Engineer: The target is a bacterial SCP2 domain-containing protein: MAVDIKKLFNEELPAALAKNAEDAKTIGAKYQMNVTGEGEWNIDVTSTGPSCKPGTADADCTMTIAAEDFQKLIENPQANGMQLFFAGKLKVTGNQMLAMKLQKLFSYK

The starting minibinder is: DDDDDDDDDRRRRMKRRFRRDFEESLREMIRELRRYARRRGISDDTLARMIMELEVIYAIVYGINYFLLSP

Co-folded model of the target and the binder:
């Protein structure tokens, strides 16, 4: 099923972060999520956060993926993840140890 | 009261199984990547870099899917 990417980043993630604010801030990073064709979001889980706001700002890690590829990853990550990896369609730049903490950032729901 | 506890237990079991399945999938993909590297003569340095990138991608994909499994 298709995921509402705008709802995910504008409503669901901000609510989850606000509900778990003190633990989320222990991540100590800023993330930029660029979903090409859908939008961009800057996530602050440092002491100045937590927040997830539309737009582009400074970040420790940046993820870039097209909206259609994002949907493919959600639909079947095991089947599509390797294909997108070899095709270079998911790009992650910045501190790789902090990029791994994106897993924790999404654990709060 | 029992309904609420059963739903929480079911969700916890699904999340643990999902995590286990994802970790196994990642190990299988790394194994396949190592086989690929041997067949193609890819250097150890390049392979290590590819493994690290794959691990980051899997962590992100795992996180997003975990989030969406939650109500």
């Amino acid at each position: 099923m298709a995921v509402d990417i705008k709802k995910l980043f504008n409503e669901e993630l901000p609510a989850a972060l606000a509900k778990n604010a003190e633990d989320a801030k222990t991540i100590g990073a800023k993330y930029q999520m660029n979903v090409t064709g859908e939008g961009e979001w800057n996530i602050d889980v440092t002491s100045t956060g937590p927040s997830c706001k539309p737009g582009t700002a400074d970040a420790d890690c940046t993820m870039t993926i097209a909206a259609e590829d994002f949907q493919k990853l959600i639909e079947n990550p095991q089947a599509n993840g390797m294909q997108l990896f070899f095709a270079g369609k998911l790009k992650v730049t910045g501190n790789q140890m902090l990029a791994m903490k994106l897993q924790k950032l999404f654990s709060y729901k | 009261d029992d309904d609420d506890d059963d739903d929480d237990d079911r969700r916890r079991r699904m999340k643990r199984r999902f995590r286990r399945d994802f970790e196994e999938s990642l190990r299988e993909m790394i194994r396949e990547l190592r086989r690929y590297a041997r067949r193609r003569g890819i250097s150890d340095d390049t392979l290590a870099r590819m493994i690290m990138e794959l691990e980051v991608i899997y962590a992100i994909v795992y996180g997003i899917n975990y989030f969406l499994l939650s109500p």

Nothing here is measured; all structures and effects on binding are computed predictions.

The first round makes Ala59Ser, Asn65Asp and Leu68Phe in the binder's second helix. Ala59 touches target Met100, Asn65 grazes Leu73, Ile74 and Pro77, and Leu68 meets Val3 and Ile74. What is the net effect?

Analyst: A predicted loss in binding. No reliable pose emerges, so contacts cannot explain it. The starting design remains our reference.

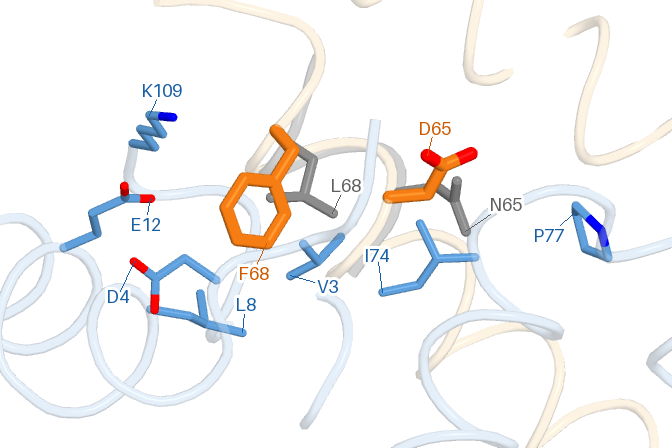
Leu68Phe and Asn65Asp, old side chains gray and new ones orange, with target residues including Val3, Ile74 and Pro77 in blue. Each close-up shows one of several predicted models, with close polar atoms joined by dashes; only those that persist from model to model count as bonds in the text.

Engineer: Binder Ile57 rests against target Phe85 and Leu90. Would Ile57Leu loosen the grip?

Analyst: No, the modelled grip stays about the same, so the reference stands. Leucine touches target Leu73 and Leu90, apparently trading one greasy contact for another.

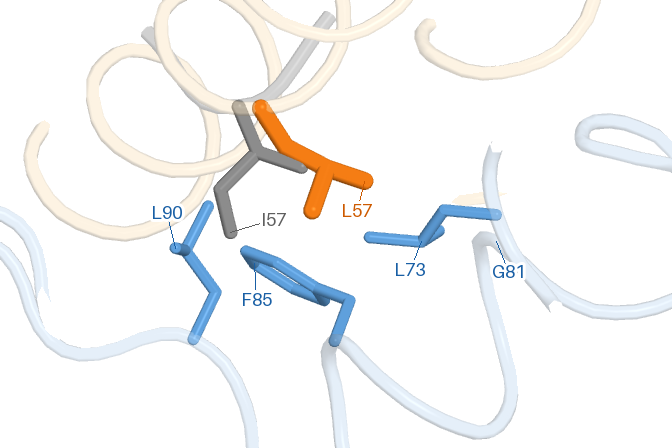
Ile57Leu with target Leu73, Phe85 and Leu90.

Engineer: Binder Phe18 has no steady partner, Asn65 only grazes the target, and Phe67 touches target Leu8, Glu12, Leu13, Ala16, Phe106 and Lys109. Are Phe18Ala, Asn65Arg and Phe67Leu a gain or a loss?

Analyst: A large predicted gain, making this the reference. The pose shifts: Arg65 hydrogen-bonds to the backbone of target Ile74 and Glu75, while Leu67 nestles among target Leu13, Ala16, Leu17, Asn20 and Leu105. In the binder's first helix, Ala18 reaches target Phe106 and Lys15 forms a salt bridge with target Asp23. Smaller side chains may permit this seating, but no change earns sole credit.

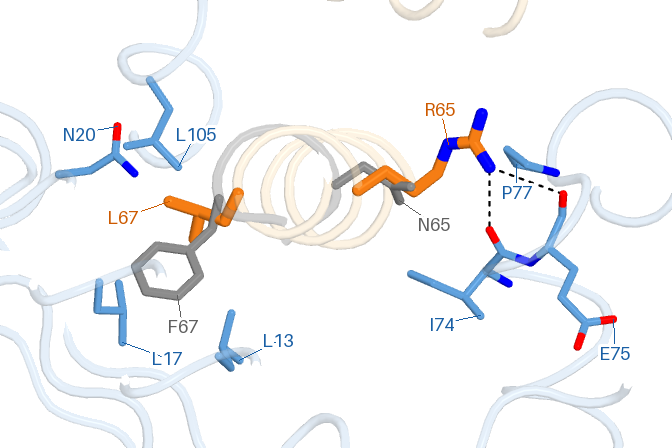
Phe67Leu and Asn65Arg, with the old binder overlaid on the new pose, near target Leu17, Ile74 and Glu75.

Engineer: What would you expect from Lys15Tyr, Glu24Asp and Glu55Asp? Lys15 contacts target Asp23 and Phe106, Glu24 has no steady partner, and Glu55 touches target Met100.

Analyst: Expect much weaker binding. The pose moves, none of the new residues holds a contact, and the first helix leaves target Phe106. Losing the salt bridge plausibly contributes.

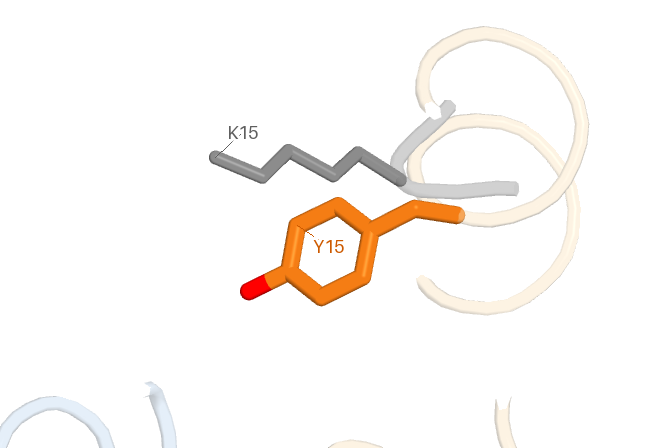
Lys15Tyr, with the old binder overlaid on the new pose and no target residue near enough to draw.

Engineer: Binder Tyr36 touches target Phe86, Tyr62 meets target Pro77 and Phe106, and Arg65 has its backbone bonds. Would Tyr36Phe, Tyr62Ser and Arg65Lys raise or lower binding?

Analyst: Lower it sharply, by prediction. Phe36 keeps its partner, but Ser62 only skims target Phe106, and Lys65 bonds to target Ile74 without Glu75. Lost aromatic packing and hydrogen bonding may both matter.

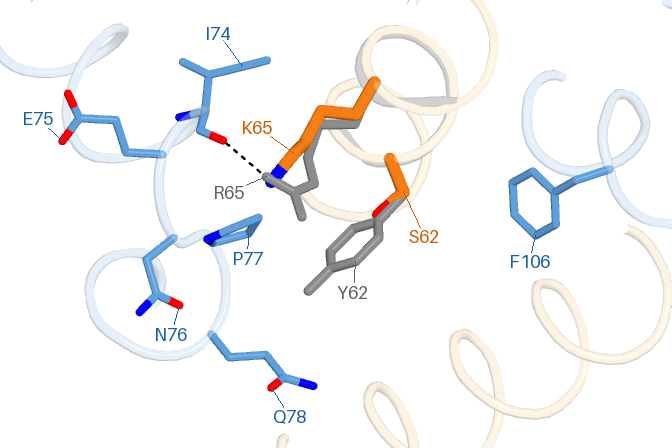
Arg65Lys and Tyr62Ser with target Ile74, Glu75, Pro77 and Phe106.

Engineer: Binder Glu55 lies against target Met100. What is the net effect of Glu55Trp?

Analyst: Essentially none is predicted, so it is dropped. Tryptophan keeps that contact and hydrogen-bonds to target Gln103, but packing changes elsewhere may offset this.

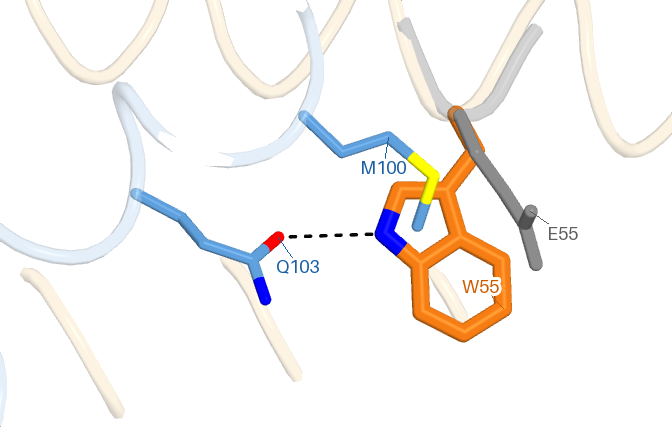
Glu55Trp with target Met100 and Gln103.

Engineer: Binder Arg19 and Phe22 lean on target Phe106, the latter also on Gln103, while Tyr58 bonds to the backbone of target Pro77. Would Arg19Asn, Phe22Glu and Tyr58Leu lose grip?

Analyst: Yes, the predicted grip loosens. Asn19 still touches target Phe106, but Glu22 hardly does, and Leu58 cannot make the hydrogen bond. Binder Lys15 also loses its salt bridge. Removing the aromatic rings probably unsettles this patch.

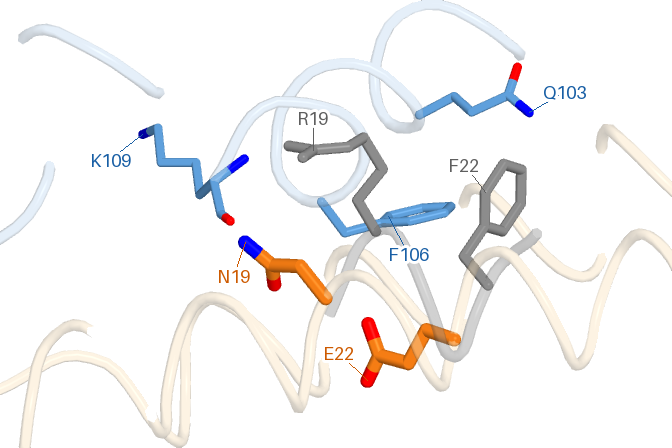
Arg19Asn and Phe22Glu with target Gln103, Phe106 and Lys109.

Engineer: The binder's terminal Pro71 just brushes target Lys19. Is Pro71Leu a gain or a loss?

Analyst: A predicted gain, and it joins the reference. Leucine lies against target Glu12, Ala15 and Ala16, while binder Ser70 gains hydrogen bonds to target Lys19 and Asn20. Replacing rigid proline probably lets the tail settle along that helix.

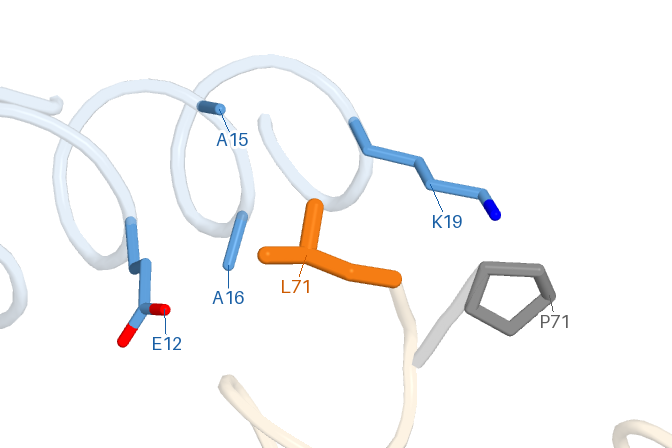
Pro71Leu with target Glu12, Ala15, Ala16 and Lys19.

Engineer: What would you expect from Arg19Glu, Glu53Arg and Arg65Gln? The old residues contact, respectively, target Phe106, Val92, and the stretch from Ile74 to Pro77.

Analyst: Expect far weaker binding. There is no trustworthy pose to interpret, so the charge reversals and the loss of Arg65 all remain suspects.

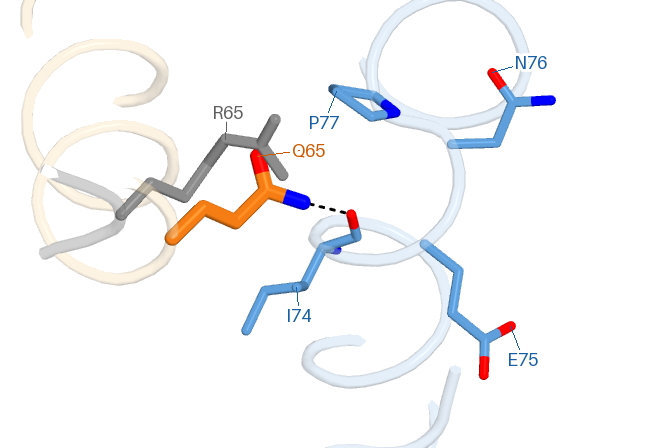
Arg65Gln with target Ile74, Glu75, Asn76 and Pro77.

Engineer: Glu24, in the binder's first helix, has no steady target contact. Would Glu24Arg raise or lower binding?

Analyst: Neither, by prediction, and the reference stays. Arginine finds no partner either, which probably makes charge unimportant here.

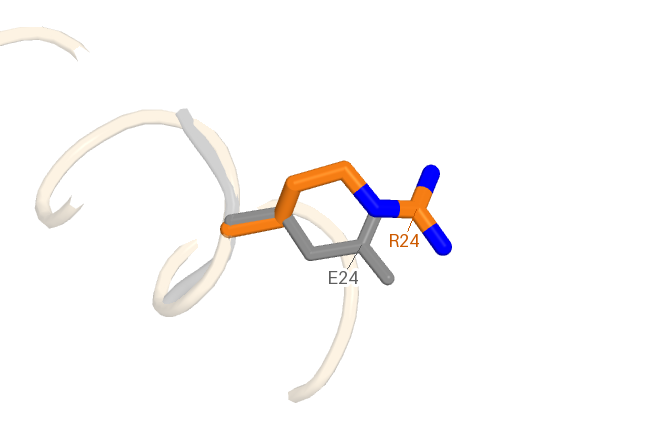
Glu24Arg, with no target residue close enough to show.

Engineer: Binder Leu68 touches target Leu8 and Glu12. What is the net effect of Leu68Met?

Analyst: No net effect is predicted, so leucine stays. Methionine keeps target Leu8, which binder Ile64 now also reaches, suggesting comparable hydrophobic cover.

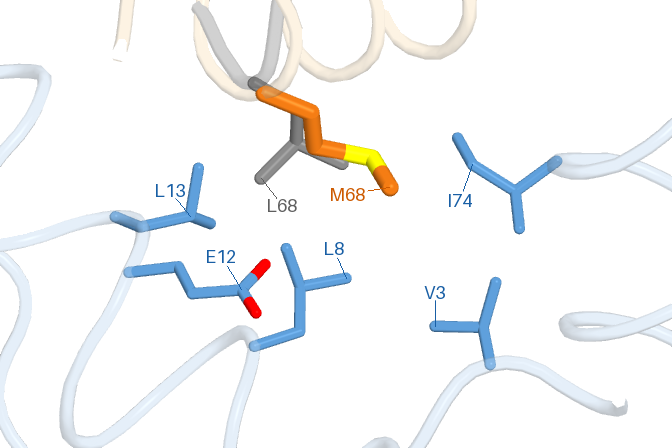
Leu68Met with target Leu8 and Glu12.

Engineer: Binder Leu67 sits among target Leu13, Ala16, Leu17, Asn20 and Leu105. Would Leu67Tyr lose grip?

Analyst: Yes, the modelled grip loosens. Tyrosine reaches target Ala24 and Ile27 but leaves Leu13. The ring seems to fit less well despite its longer reach.

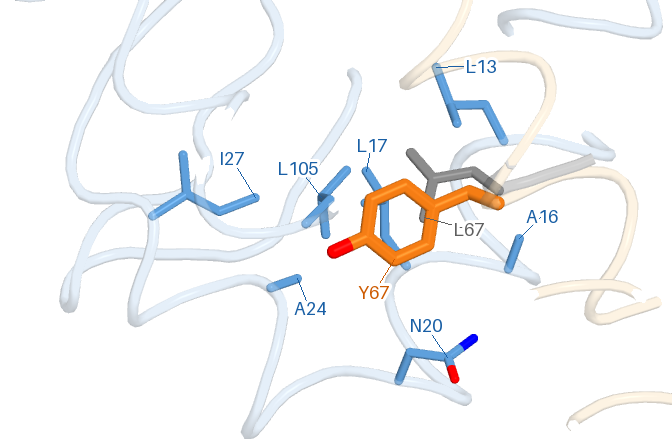
Leu67Tyr with target Leu13, Leu17, Ala24 and Ile27.

Engineer: Binder Glu28 hydrogen-bonds to target Gln78. Is Glu28Lys a gain or a loss?

Analyst: A wash in the predictions, and it is not kept. Lysine scarcely reaches that glutamine, so the bond seems dispensable.

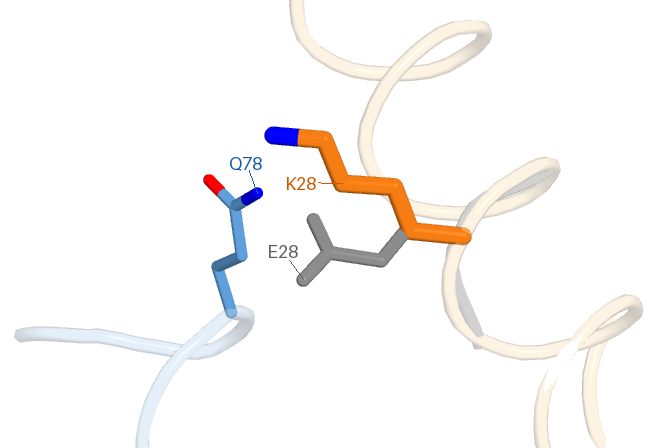
Glu28Lys with target Gln78.

Engineer: Back to binder Leu67, in its pocket by target Leu13 and Leu105. What would you expect from Leu67Phe?

Analyst: Expect weaker binding. Like tyrosine, phenylalanine gives up target Leu13 for Ala24 and Ile27, implicating the ring more than the hydroxyl. This lone reversal shows that leucine is favored in the reference.

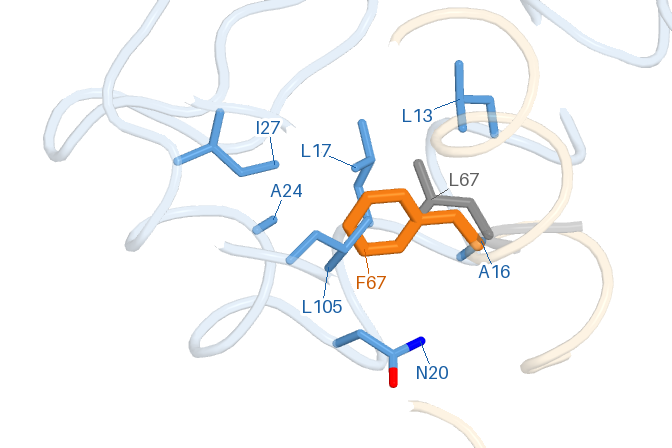
Leu67Phe with target Leu13, Ala24, Ile27 and Leu105.

Engineer: Binder Met52 rests on target Gln96. Would Met52Arg raise or lower binding?

Analyst: Neither; predicted binding holds, as does the reference. Arginine adds a hydrogen bond to that glutamine, perhaps merely replacing bonds to water.

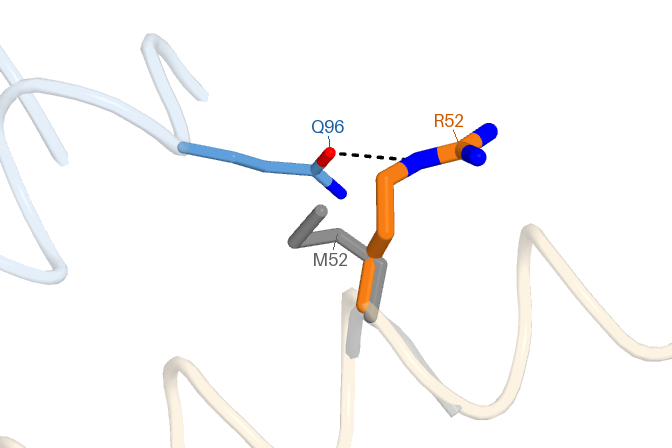
Met52Arg with target Gln96.

Engineer: Binder Lys15 contacts target Asp23 and Phe106, Leu33 meets Phe85 and Phe86, and Tyr66 meets Leu105 and Phe106. What is the net effect of Lys15Arg, Leu33Met and Tyr66Phe?

Analyst: No net change is computed, and none is kept. Arg15 and Phe66 preserve their contacts, while Met33 trades target Phe85 for Met82. Similar chemistry apparently does similar work.

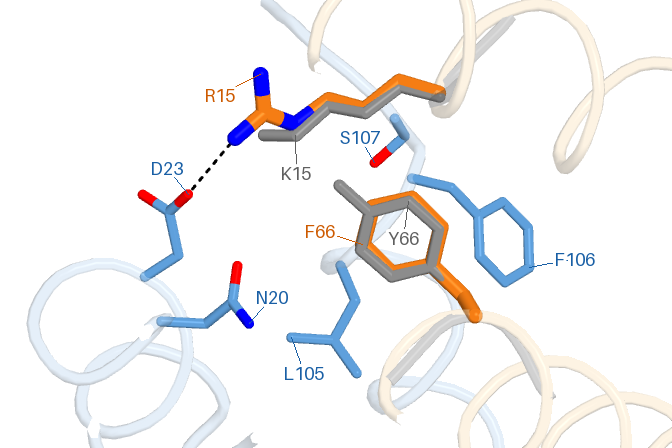
Lys15Arg and Tyr66Phe with target Asp23, Leu105 and Phe106.

Engineer: Suppose Lys15Arg and Tyr66Phe come instead with Glu28Gln, replacing the partner of target Gln78. Would the grip loosen?

Analyst: No, the predicted grip is about the same, leaving the reference in place. Arg15 and Phe66 again retain their contacts. Gln28 has no steady partner, though binder Ser25 now bonds to target Gln78, possibly compensating.

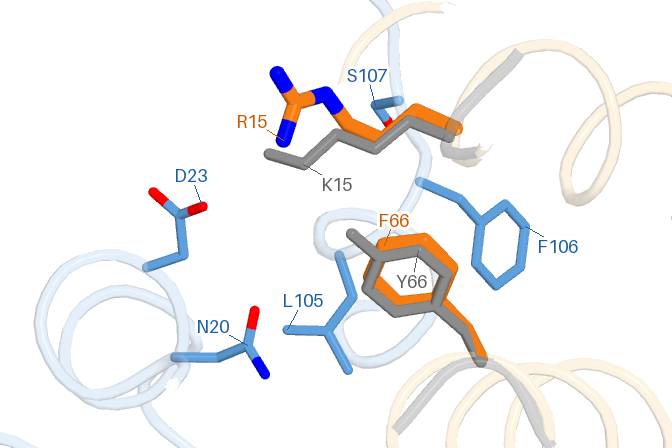
Lys15Arg and Tyr66Phe near target Asn20, Asp23 and Phe106.

Engineer: Binder Arg11 bonds to target Asn20, Lys15 pairs with target Asp23, and Ile60 sits against target Tyr31, Met33, Met63 and Leu102. Are Arg11Glu, Lys15Gly and Ile60Val a gain or a loss?

Analyst: A predicted loss. Glu11 gains a salt bridge with target Lys109, but glycine forfeits the one with Asp23, and the shorter valine misses target Met63. Either loss could contribute, as could glycine's weak preference for helices.

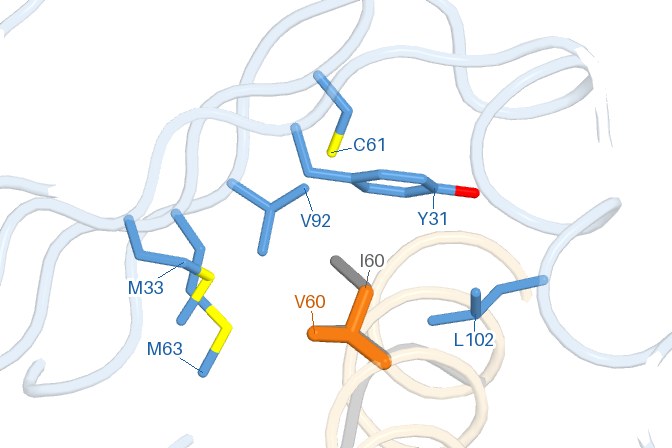
Ile60Val with target Tyr31, Met33, Met63 and Leu102.

Engineer: Binder Gly63 lightly contacts target Leu102, Leu105 and Phe106. Would Gly63Arg raise or lower binding?

Analyst: Lower it greatly, the predictions say. Arginine pairs with target Asp23, while binder Lys15 loses that bridge. A bulky, charged side chain probably suits this close hydrophobic approach poorly.

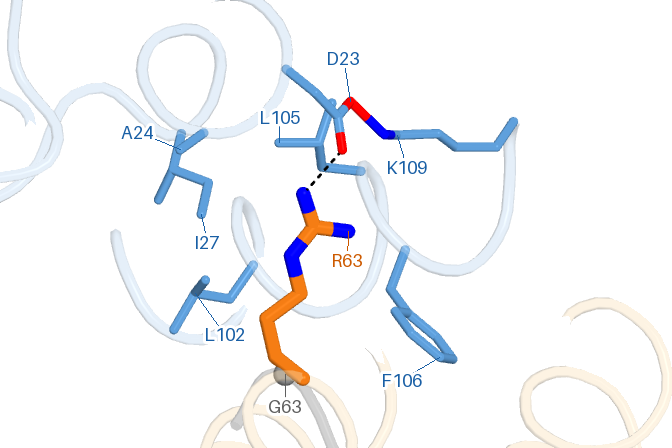
Gly63Arg with target Asp23, Leu102, Leu105 and Phe106.

Engineer: Which design comes out best?

Analyst: The one carrying Phe18Ala, Asn65Arg, Phe67Leu and Pro71Leu, predicted to bind far better than the start: DDDDDDDDDRRRRMKRRARRDFEESLREMIRELRRYARRRGISDDTLARMIMELEVIYAIVYGIRYLLLSL

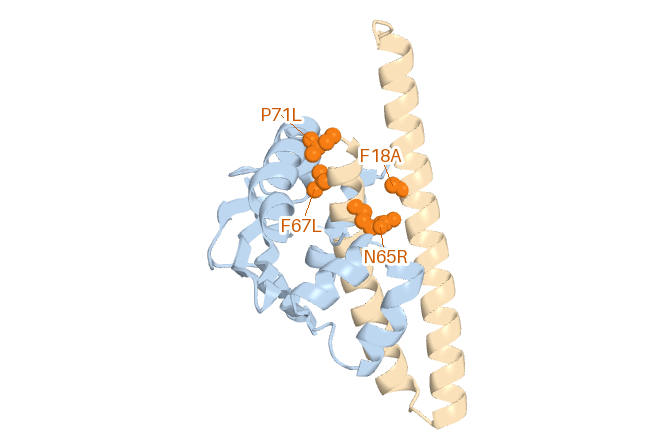
The final complex, with the target pale blue, the binder pale orange and side chains changed from the start as orange spheres.

Engineer: What does this target want from a binder?

Analyst: The predictions favor a hydrophobic second helix, with binder Val56, Ile57 and Ile60 against the target's nonpolar surface, leucine at 67 and a leucine tail at 71. Those leucines have the clearest support, from single changes.

Grouped changes suggest keeping binder Arg65 for the backbone of target Ile74 and Glu75, lysine or arginine at 15 for target Asp23, and aromatic rings at 22, 58 and 62 around target Pro77 and Phe106. Binder positions 24, 28, 52 and 55 appear more forgiving, and extra hydrogen bonds from 52 or 55 bring no predicted gain.

The predictions argue against rings at binder position 67, a bulky charged residue at 63, and combinations that remove the positive charge at 15 or the arginine at 65.